Design review of a minibinder against a Knr4/Smi1-like protein

The target is a Knr4/Smi1-like domain-containing protein from Bacillales, and the sequence used here may be one domain of it. The site consists mostly of loops, with some strand and helix, and mixes acidic side chains with aromatic and aliphatic ones.

Target sequence: MNYLEEIKNSHAETFDGVSEKEVQQAEEKLGMMFPKTYRDIVKEFGSVEVDSEEIFGLGVEGYLNVVETTLKEREVSQGKLNGYIVLQNIGMEGILIVVDEQDRVFEYQLGEFRNLLSTTAEYIKSLL

Starting minibinder, 91 residues: HEVVEVEAEVDDFEDLVREILEEAGLDVEDIEVLEAIEKRLGMKIWEAFVLTDKGFVRIRGKKKGRKLRVDAVGDEEAEEKVMEAVRRILQ

Modelled complex:
Amino acid sequence: MNYLEEIKNSHAETFDGVSEKEVQQAEEKLGMMFPKTYRDIVKEFGSVEVDSEEIFGLGVEGYLNVVETTLKEREVSQGKLNGYIVLQNIGMEGILIVVDEQDRVFEYQLGEFRNLLSTTAEYIKSLL
Amino acid sequence: HEVVEVEAEVDDFEDLVREILEEAGLDVEDIEVLEAIEKRLGMKIWEAFVLTDKGFVRIRGKKKGRKLRVDAVGDEEAEEKVMEAVRRILQ
Repeated sequence: MNYLEEIKNSHAETFDGVSEKEVQQAEEKLGMMFPKTYRDIVKEFGSVEVDSEEIFGLGVEGYLNVVETTLKEREVSQGKLNGYIVLQNIGMEGILIVVDEQDRVFEYQLGEFRNLLSTTAEYIKSLL
Repeated sequence: HEVVEVEAEVDDFEDLVREILEEAGLDVEDIEVLEAIEKRLGMKIWEAFVLTDKGFVRIRGKKKGRKLRVDAVGDEEAEEKVMEAVRRILQ
């Protein structure tokens, strides 16, 4: 898992990791599996921050909790984000970074998806 | 990017943010404050998304124990004014 070592040895700020059971409970609430590299990162680090870029995760309550934020954004988008996990909120412009079950990361804004051609791990690595 | 770290108590982060914005001389057009709690590490985290007359700025607070860290990221003029105000208010 080269990307786990890269994050660990970087300047990124991380939280305590979470258990497999905690991930499974999150997956049940979201009705989808965590994509592989996101799953690995959340289990190891809980949530990740690189400089000012916050990647949502588990082991935290509120806006940094990926389940809470994803469910909220699915409601706000009127279901357009069903089948996606919200990784990051860029700002008040409604720009979100999201990922599907195939570990494909997109920029989402106003109902439109732009494929970033990255896995979660590759996206986070680009922030390092 | 600058982070100000001080020993401080936070009763209401939105109130602190509004004090910072007033000190910065910025007119607030919109503000949304979000909160997160990481219980195992004893951390409380806030993020304020603020639209001002000088642009957009995110103002973030992180509290662990007695220490409060504050930073801001946004449009250059708004960000600079906010961090100057943060330094005056907290340091």

Every structure described here, and every gain, loss or tie, is computed rather than measured. Each mutant is made from and compared with the parent sequence, meaning the best design up to that point. Swaps are always in the binder.

Mutant 1. The swap p.Ala36Val falls in strand 2, where the alanine rests against target Tyr63 and Leu64. Carrying it, the binder is predicted to attach far less firmly. No reliable bound arrangement emerges, so there are no new contacts to read. A likely explanation is that a branched side chain does not fit this close to the target loop.

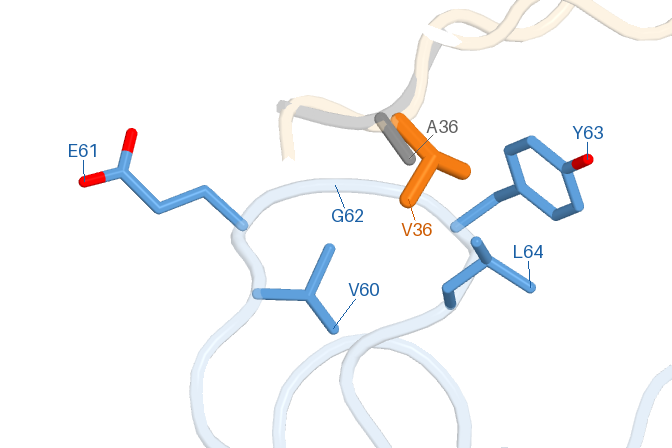
The p.Ala36Val mutant laid onto the parent's pose, with the old side chain gray, the new one orange and target Val60 through Leu64 blue. Each close-up shows one of several predicted models, with close polar atoms joined by dashes; the discussion ignores those that don't recur across predictions.

Mutant 2. In strand 4, p.Arg60Tyr replaces an arginine that forms salt bridges with target Glu49 and Glu54 and lies against Ser52. Predicted binding is far worse than that of the parent sequence. The binder can no longer be placed with confidence, perhaps because a broad, rigid ring fits poorly among these polar groups.

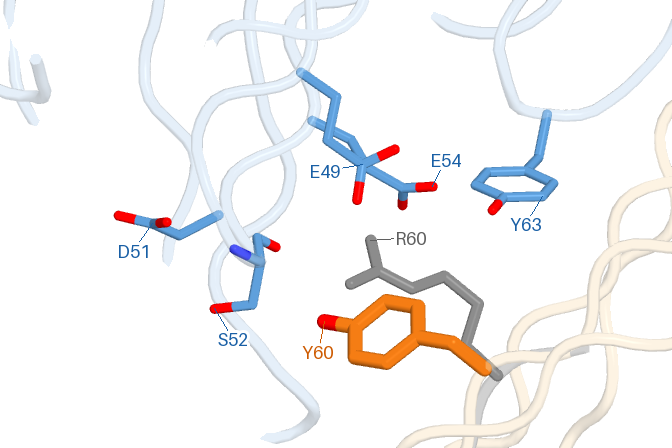
The p.Arg60Tyr mutant laid onto the parent's pose, near target Glu49, Ser52 and Glu54.

Mutant 3. The swap p.Met43His changes a strand 3 methionine that touches target Phe15. It should leave modelled binding about the same. The histidine finds no steady partner. Binder Lys39 trades its salt bridge to target Glu61 for contacts with Gly59 and Val60, while binder Glu38 and Arg40 let go of target Val60 and Gly17, respectively. The methionine's contact appears dispensable, or is offset by this rearrangement.

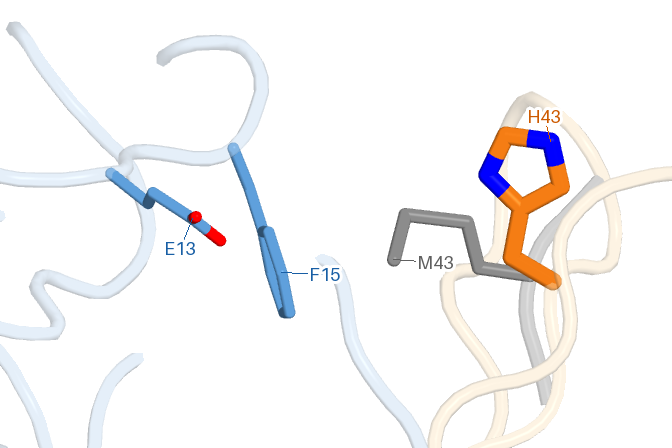
The p.Met43His swap beside target Glu13 and Phe15.

Mutant 4. With p.Arg40Ile, the change is to a loop arginine that leans on target Asp16 and hydrogen-bonds to the backbone of Gly17. Think of it as a large downgrade to predicted binding. Isoleucine still touches Asp16, but its side chain cannot donate a hydrogen bond. Binder Leu41 loses target Phe15, and binder Lys39 exchanges its Glu61 salt bridge for contacts with target Gly59. A hydrocarbon beside an acid may unsettle the whole loop.

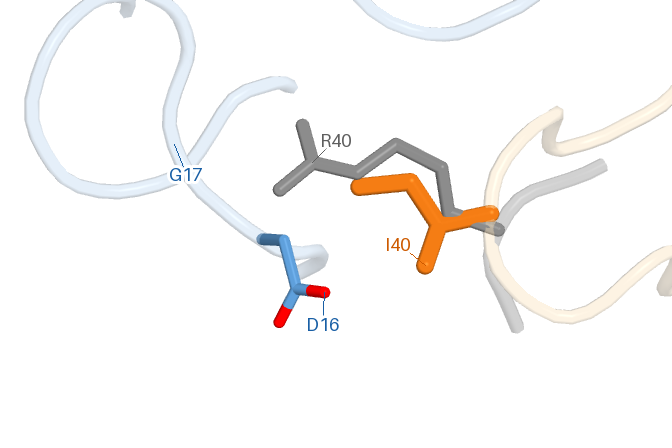
The p.Arg40Ile swap beside target Asp16 and Gly17.

Mutant 5. The swap p.Val50Tyr enlarges a strand 3 valine that has no steady contact with the target. With tyrosine there, the binder is expected to hold on far less firmly. No dependable complex is predicted, and contacts do not explain the loss. The larger ring might disturb the binder's own fold.

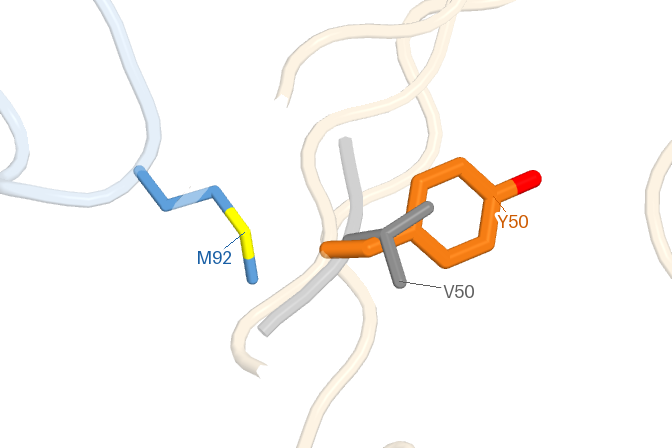
The p.Val50Tyr mutant laid onto the parent's pose, with target Met92.

Mutant 6. In strand 2, p.Glu38His replaces a glutamate lying against target Phe15 and Val60. Computed binding is better than that of the parent sequence, and the swap is carried forward. Histidine keeps both partners, and binder Lys39 now also rests on target Glu61, although the contacts of binder Arg40 with target Gly17 and binder Arg60 with target Ser52 lapse. A largely neutral ring probably suits this nonpolar patch on an acidic protein better than a carboxylate does.

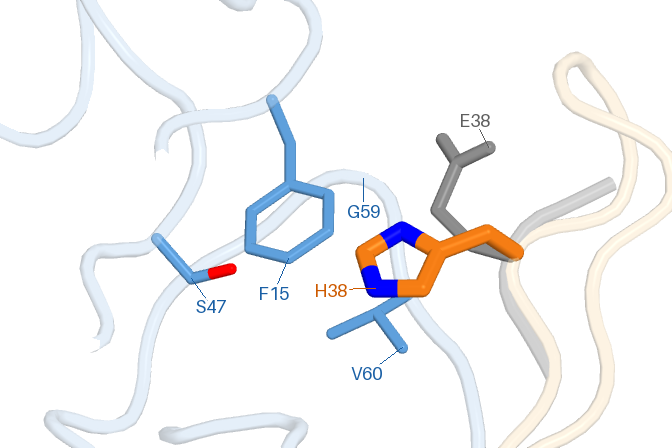
The p.Glu38His swap with target Phe15, Gly59 and Val60.

Mutant 7. The swap p.Phe49His alters a strand 3 ring that sits on target Gly91. Adding it should make predicted binding tighter, so it joins His38 in the parent sequence. The histidine only grazes Gly91, and the contacts do not account for the gain.

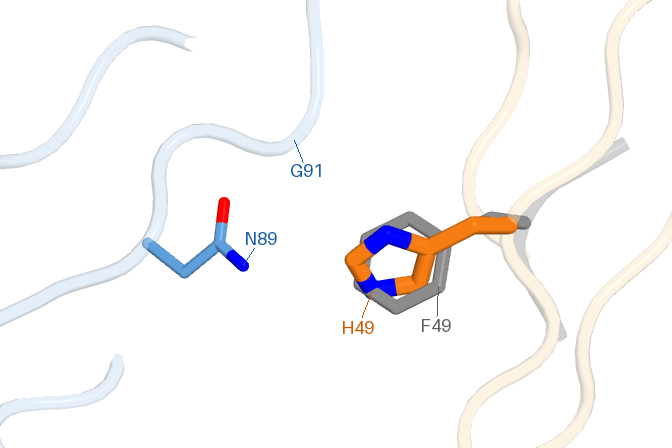
The p.Phe49His swap near target Asn89 and Gly91.

Mutant 8. With p.Lys39Tyr, the residue replaced is a loop lysine that lies along target Glu61 and pairs with its charge. Think of this as neutral for modelled binding; the parent sequence stays. Tyrosine merely brushes target Gly59. The lost salt bridge seems to be worth little, as is common for ion pairs exposed to water.

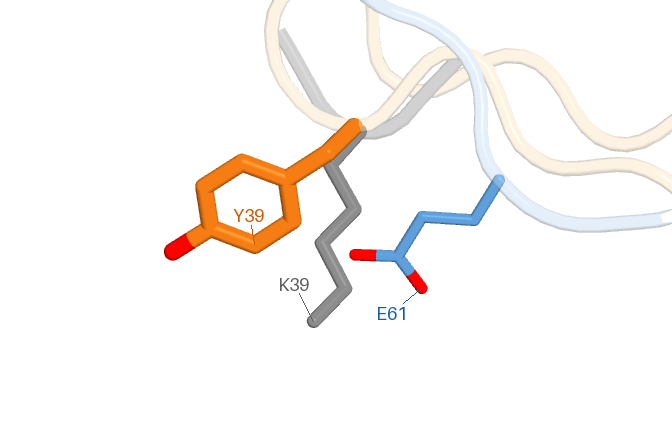
The p.Lys39Tyr swap beside target Glu61.

Mutant 9. The pair p.Ile45Phe/p.Glu47Val lies in strand 3. Binder Ile45 lightly touches target Tyr63 and Leu64, while binder Glu47 contacts and hydrogen-bonds to Tyr63, close to the like charge of target Glu54. Carrying both swaps, the binder is predicted to attach more firmly, and both are kept. Phe45 spans target Phe15, Tyr63 and Leu64, and Val47 stays against Tyr63. Binder His1, Ala36 and His38 gain contacts with target Ser52, Gly62 and Gly59, respectively, while binder Arg58 loses a salt bridge to Glu54. Fuller hydrophobic packing and reduced repulsion are both plausible causes, but neither swap is tested alone.

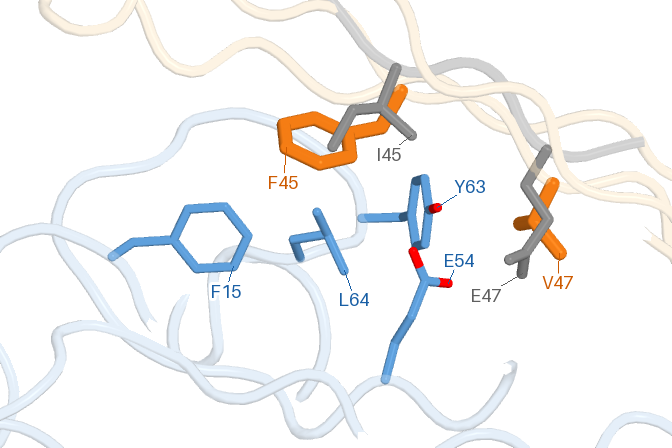
The p.Ile45Phe/p.Glu47Val pair with target Phe15, Glu54, Tyr63 and Leu64.

Mutant 10. The swap p.Glu35Ser shortens a strand 2 residue whose backbone hydrogen-bonds to that of target Tyr63. Predicted binding is on par with that of the parent sequence, which is retained. Serine makes the same bond, suggesting that the main chain does the work here.

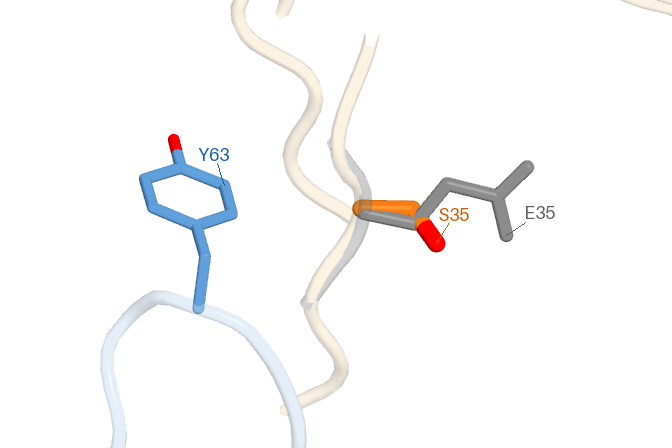
The p.Glu35Ser swap beside target Tyr63.

Mutant 11. Also in strand 2, p.Leu34Ile reshapes a side chain that touches target Tyr63. It should make little difference to computed binding and is not kept. Isoleucine still meets Tyr63; elsewhere, binder Phe56 reaches target Glu93 and binder Val73 leaves target Ser52. Either aliphatic shape appears adequate.

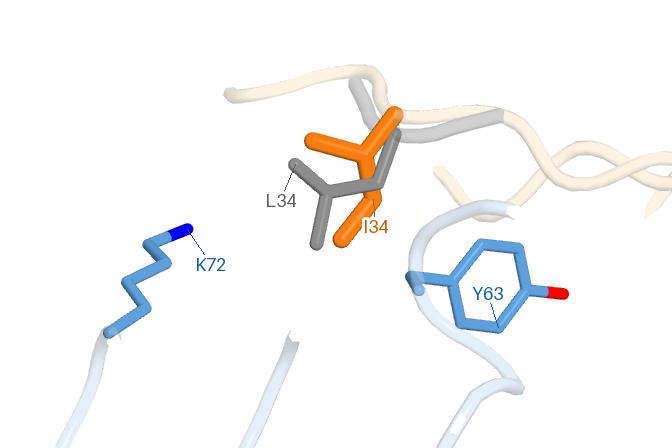
The p.Leu34Ile swap with target Tyr63 and Lys72.

Mutant 12. The swap p.Ala36Ile replaces the strand 2 alanine, which now lies against target Gly62, Tyr63 and Leu64. It amounts to a large downgrade to predicted binding. As with valine, no trustworthy placement of the binder results. Together, the two mutants suggest that there is too little room here for a side chain that branches next to the backbone.

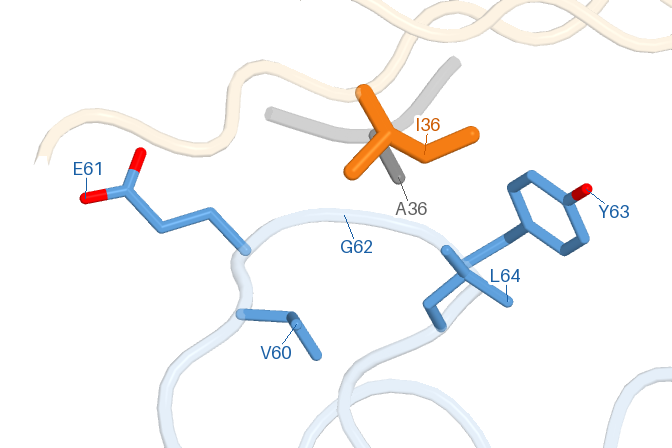
The p.Ala36Ile swap with target Val60 through Leu64.

Mutant 13. In strand 4, p.Phe56Ser removes a ring that covers target Gly91 and Met92. The binder is expected to attach about as firmly as before, and the parent sequence stands. Serine retains only the Met92 contact, and binder Arg58 loses a hydrogen bond to target Ser52. The ring apparently contributes little.

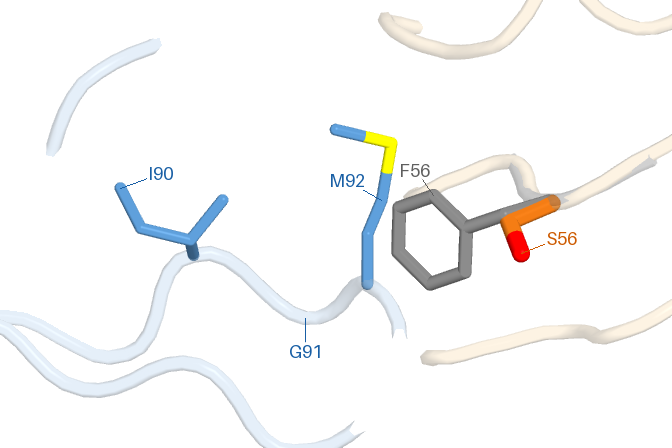
The p.Phe56Ser swap near target Ile90, Gly91 and Met92.

Mutant 14. The swap p.His1Tyr changes the binder's first residue, which touches target Asp51 and Ser52 and hydrogen-bonds to the Ser52 backbone. Modelled binding is level with that of the parent sequence, so histidine stays. Tyrosine keeps both neighbours and bonds to the Asp51 backbone instead, probably an even exchange.

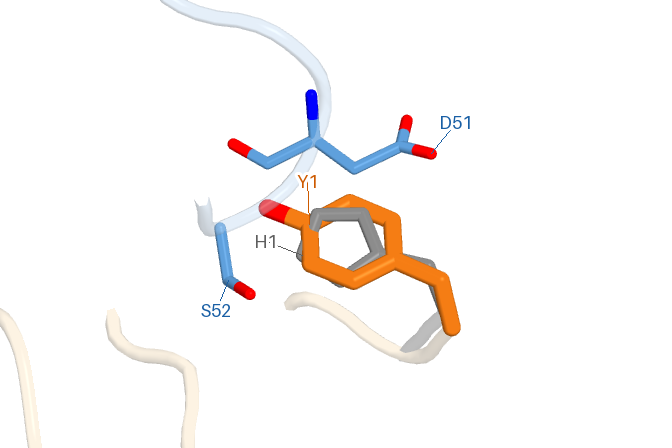
The p.His1Tyr swap beside target Asp51 and Ser52.

Mutant 15. With p.Ile37Val, a strand 2 residue paired backbone to backbone with target Glu61 becomes one carbon smaller. This should leave predicted binding essentially unchanged, and it is not adopted. The hydrogen bond persists, presumably because valine supports a strand much as isoleucine does.

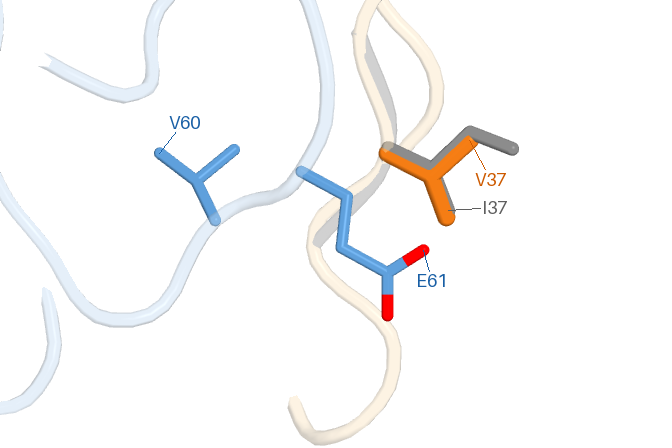
The p.Ile37Val swap beside target Val60 and Glu61.

Mutant 16. The swap p.Phe56Trp enlarges the strand 4 ring over target Gly91 and Met92. Think of it as neutral for computed binding, leaving the parent sequence in place. Tryptophan touches target Met92 and Glu93. Since serine also ties, side-chain size seems to matter little here.

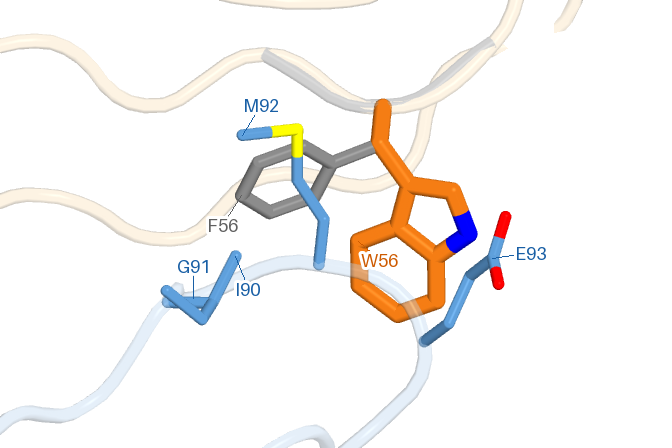
The p.Phe56Trp swap with target Ile90 through Glu93.

Mutant 17. In strand 4, p.Arg60Asn replaces the arginine that now bridges to target Glu49 and Glu54, touches Ser52 and hydrogen-bonds to the Asp51 backbone. Carrying it, the binder is predicted to attach with about equal firmness, and the arginine stays. Asparagine only skims Ser52 and Glu54, so the salt bridges appear dispensable. The earlier loss with tyrosine may therefore reflect shape more than charge, although that mutant has a different parent.

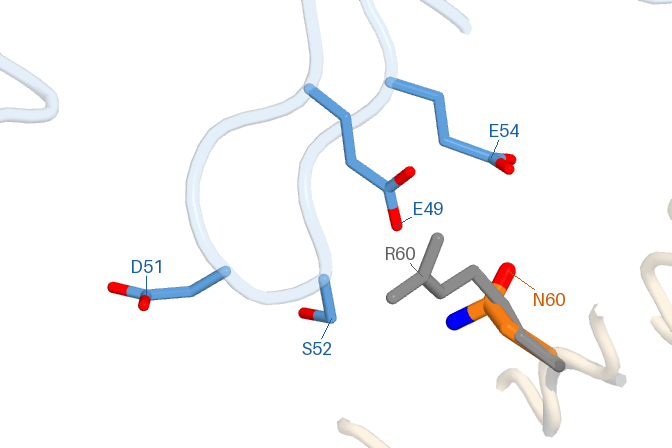
The p.Arg60Asn swap with target Glu49, Asp51, Ser52 and Glu54.

Mutant 18. The pair p.His1Tyr/p.His49Phe changes the terminal histidine on target Asp51 and Ser52 and the strand 3 histidine on target Gly91. Predicted binding is on par with that of the parent sequence, and neither swap is kept. Tyr1 touches the same residues without a hydrogen bond, Phe49 meets target Asn89 and Gly91, and binder Val73 leaves target Ser52. The earlier advantage of His49 may depend on the surrounding sequence, though the accompanying swap prevents a clean comparison.

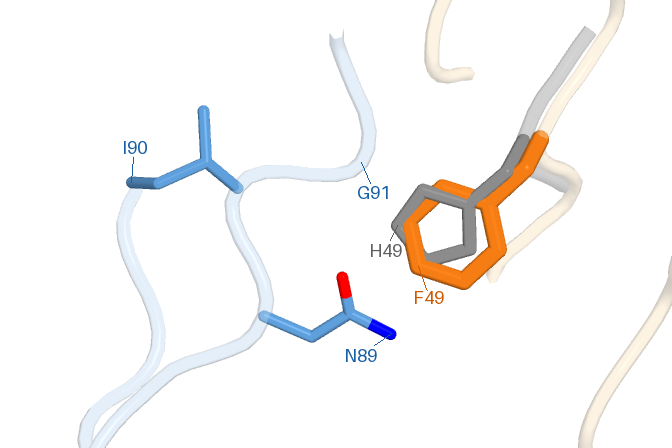
The p.His49Phe swap near target Asn89, Ile90 and Gly91.

The best design overall is mutant 9, which carries p.Glu38His/p.Ile45Phe/p.Glu47Val/p.Phe49His. It is predicted to bind far better than the starting minibinder, and its interface is modelled with confidence.

Final sequence: HEVVEVEAEVDDFEDLVREILEEAGLDVEDIEVLEAIHKRLGMKFWVAHVLTDKGFVRIRGKKKGRKLRVDAVGDEEAEEKVMEAVRRILQ

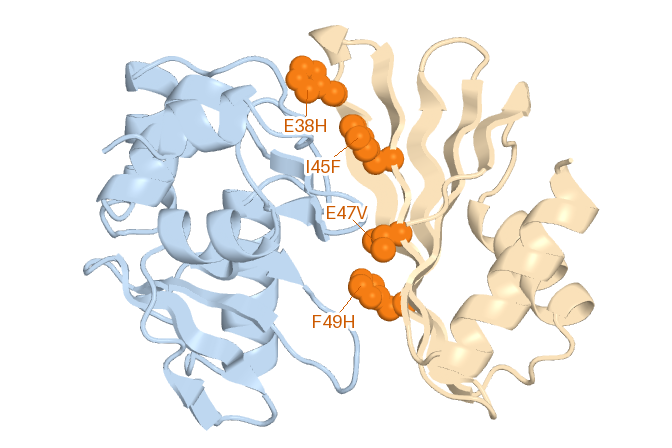
The whole final complex, with the target pale blue, the binder pale orange and the side chains that differ from the start as orange spheres.

The predictions favor a binder whose strand 2 runs closely along the target loop from Gly59 to Leu64. Binder positions 35 and 37 supply backbone hydrogen bonds and accept the smaller side chains tried, while position 36 between them is best left as alanine. Around target Phe15, Val60, Tyr63 and Leu64, the preferred binder surface is largely uncharged: leucine or isoleucine at 34, histidine at 38, and phenylalanine at 45 together with valine at 47. Arginine is favored at 40, beside target Asp16. Histidine at 49 helps in at least one background.

Binder positions 1, 39, 43 and 56 tolerate the swaps tried, and 60 accepts asparagine, so a modelled salt bridge or ring contact need not be essential. What the predictions advise against is a branched side chain at 36, a hydrophobic replacement such as isoleucine at 40, and tyrosine at either 50 or 60.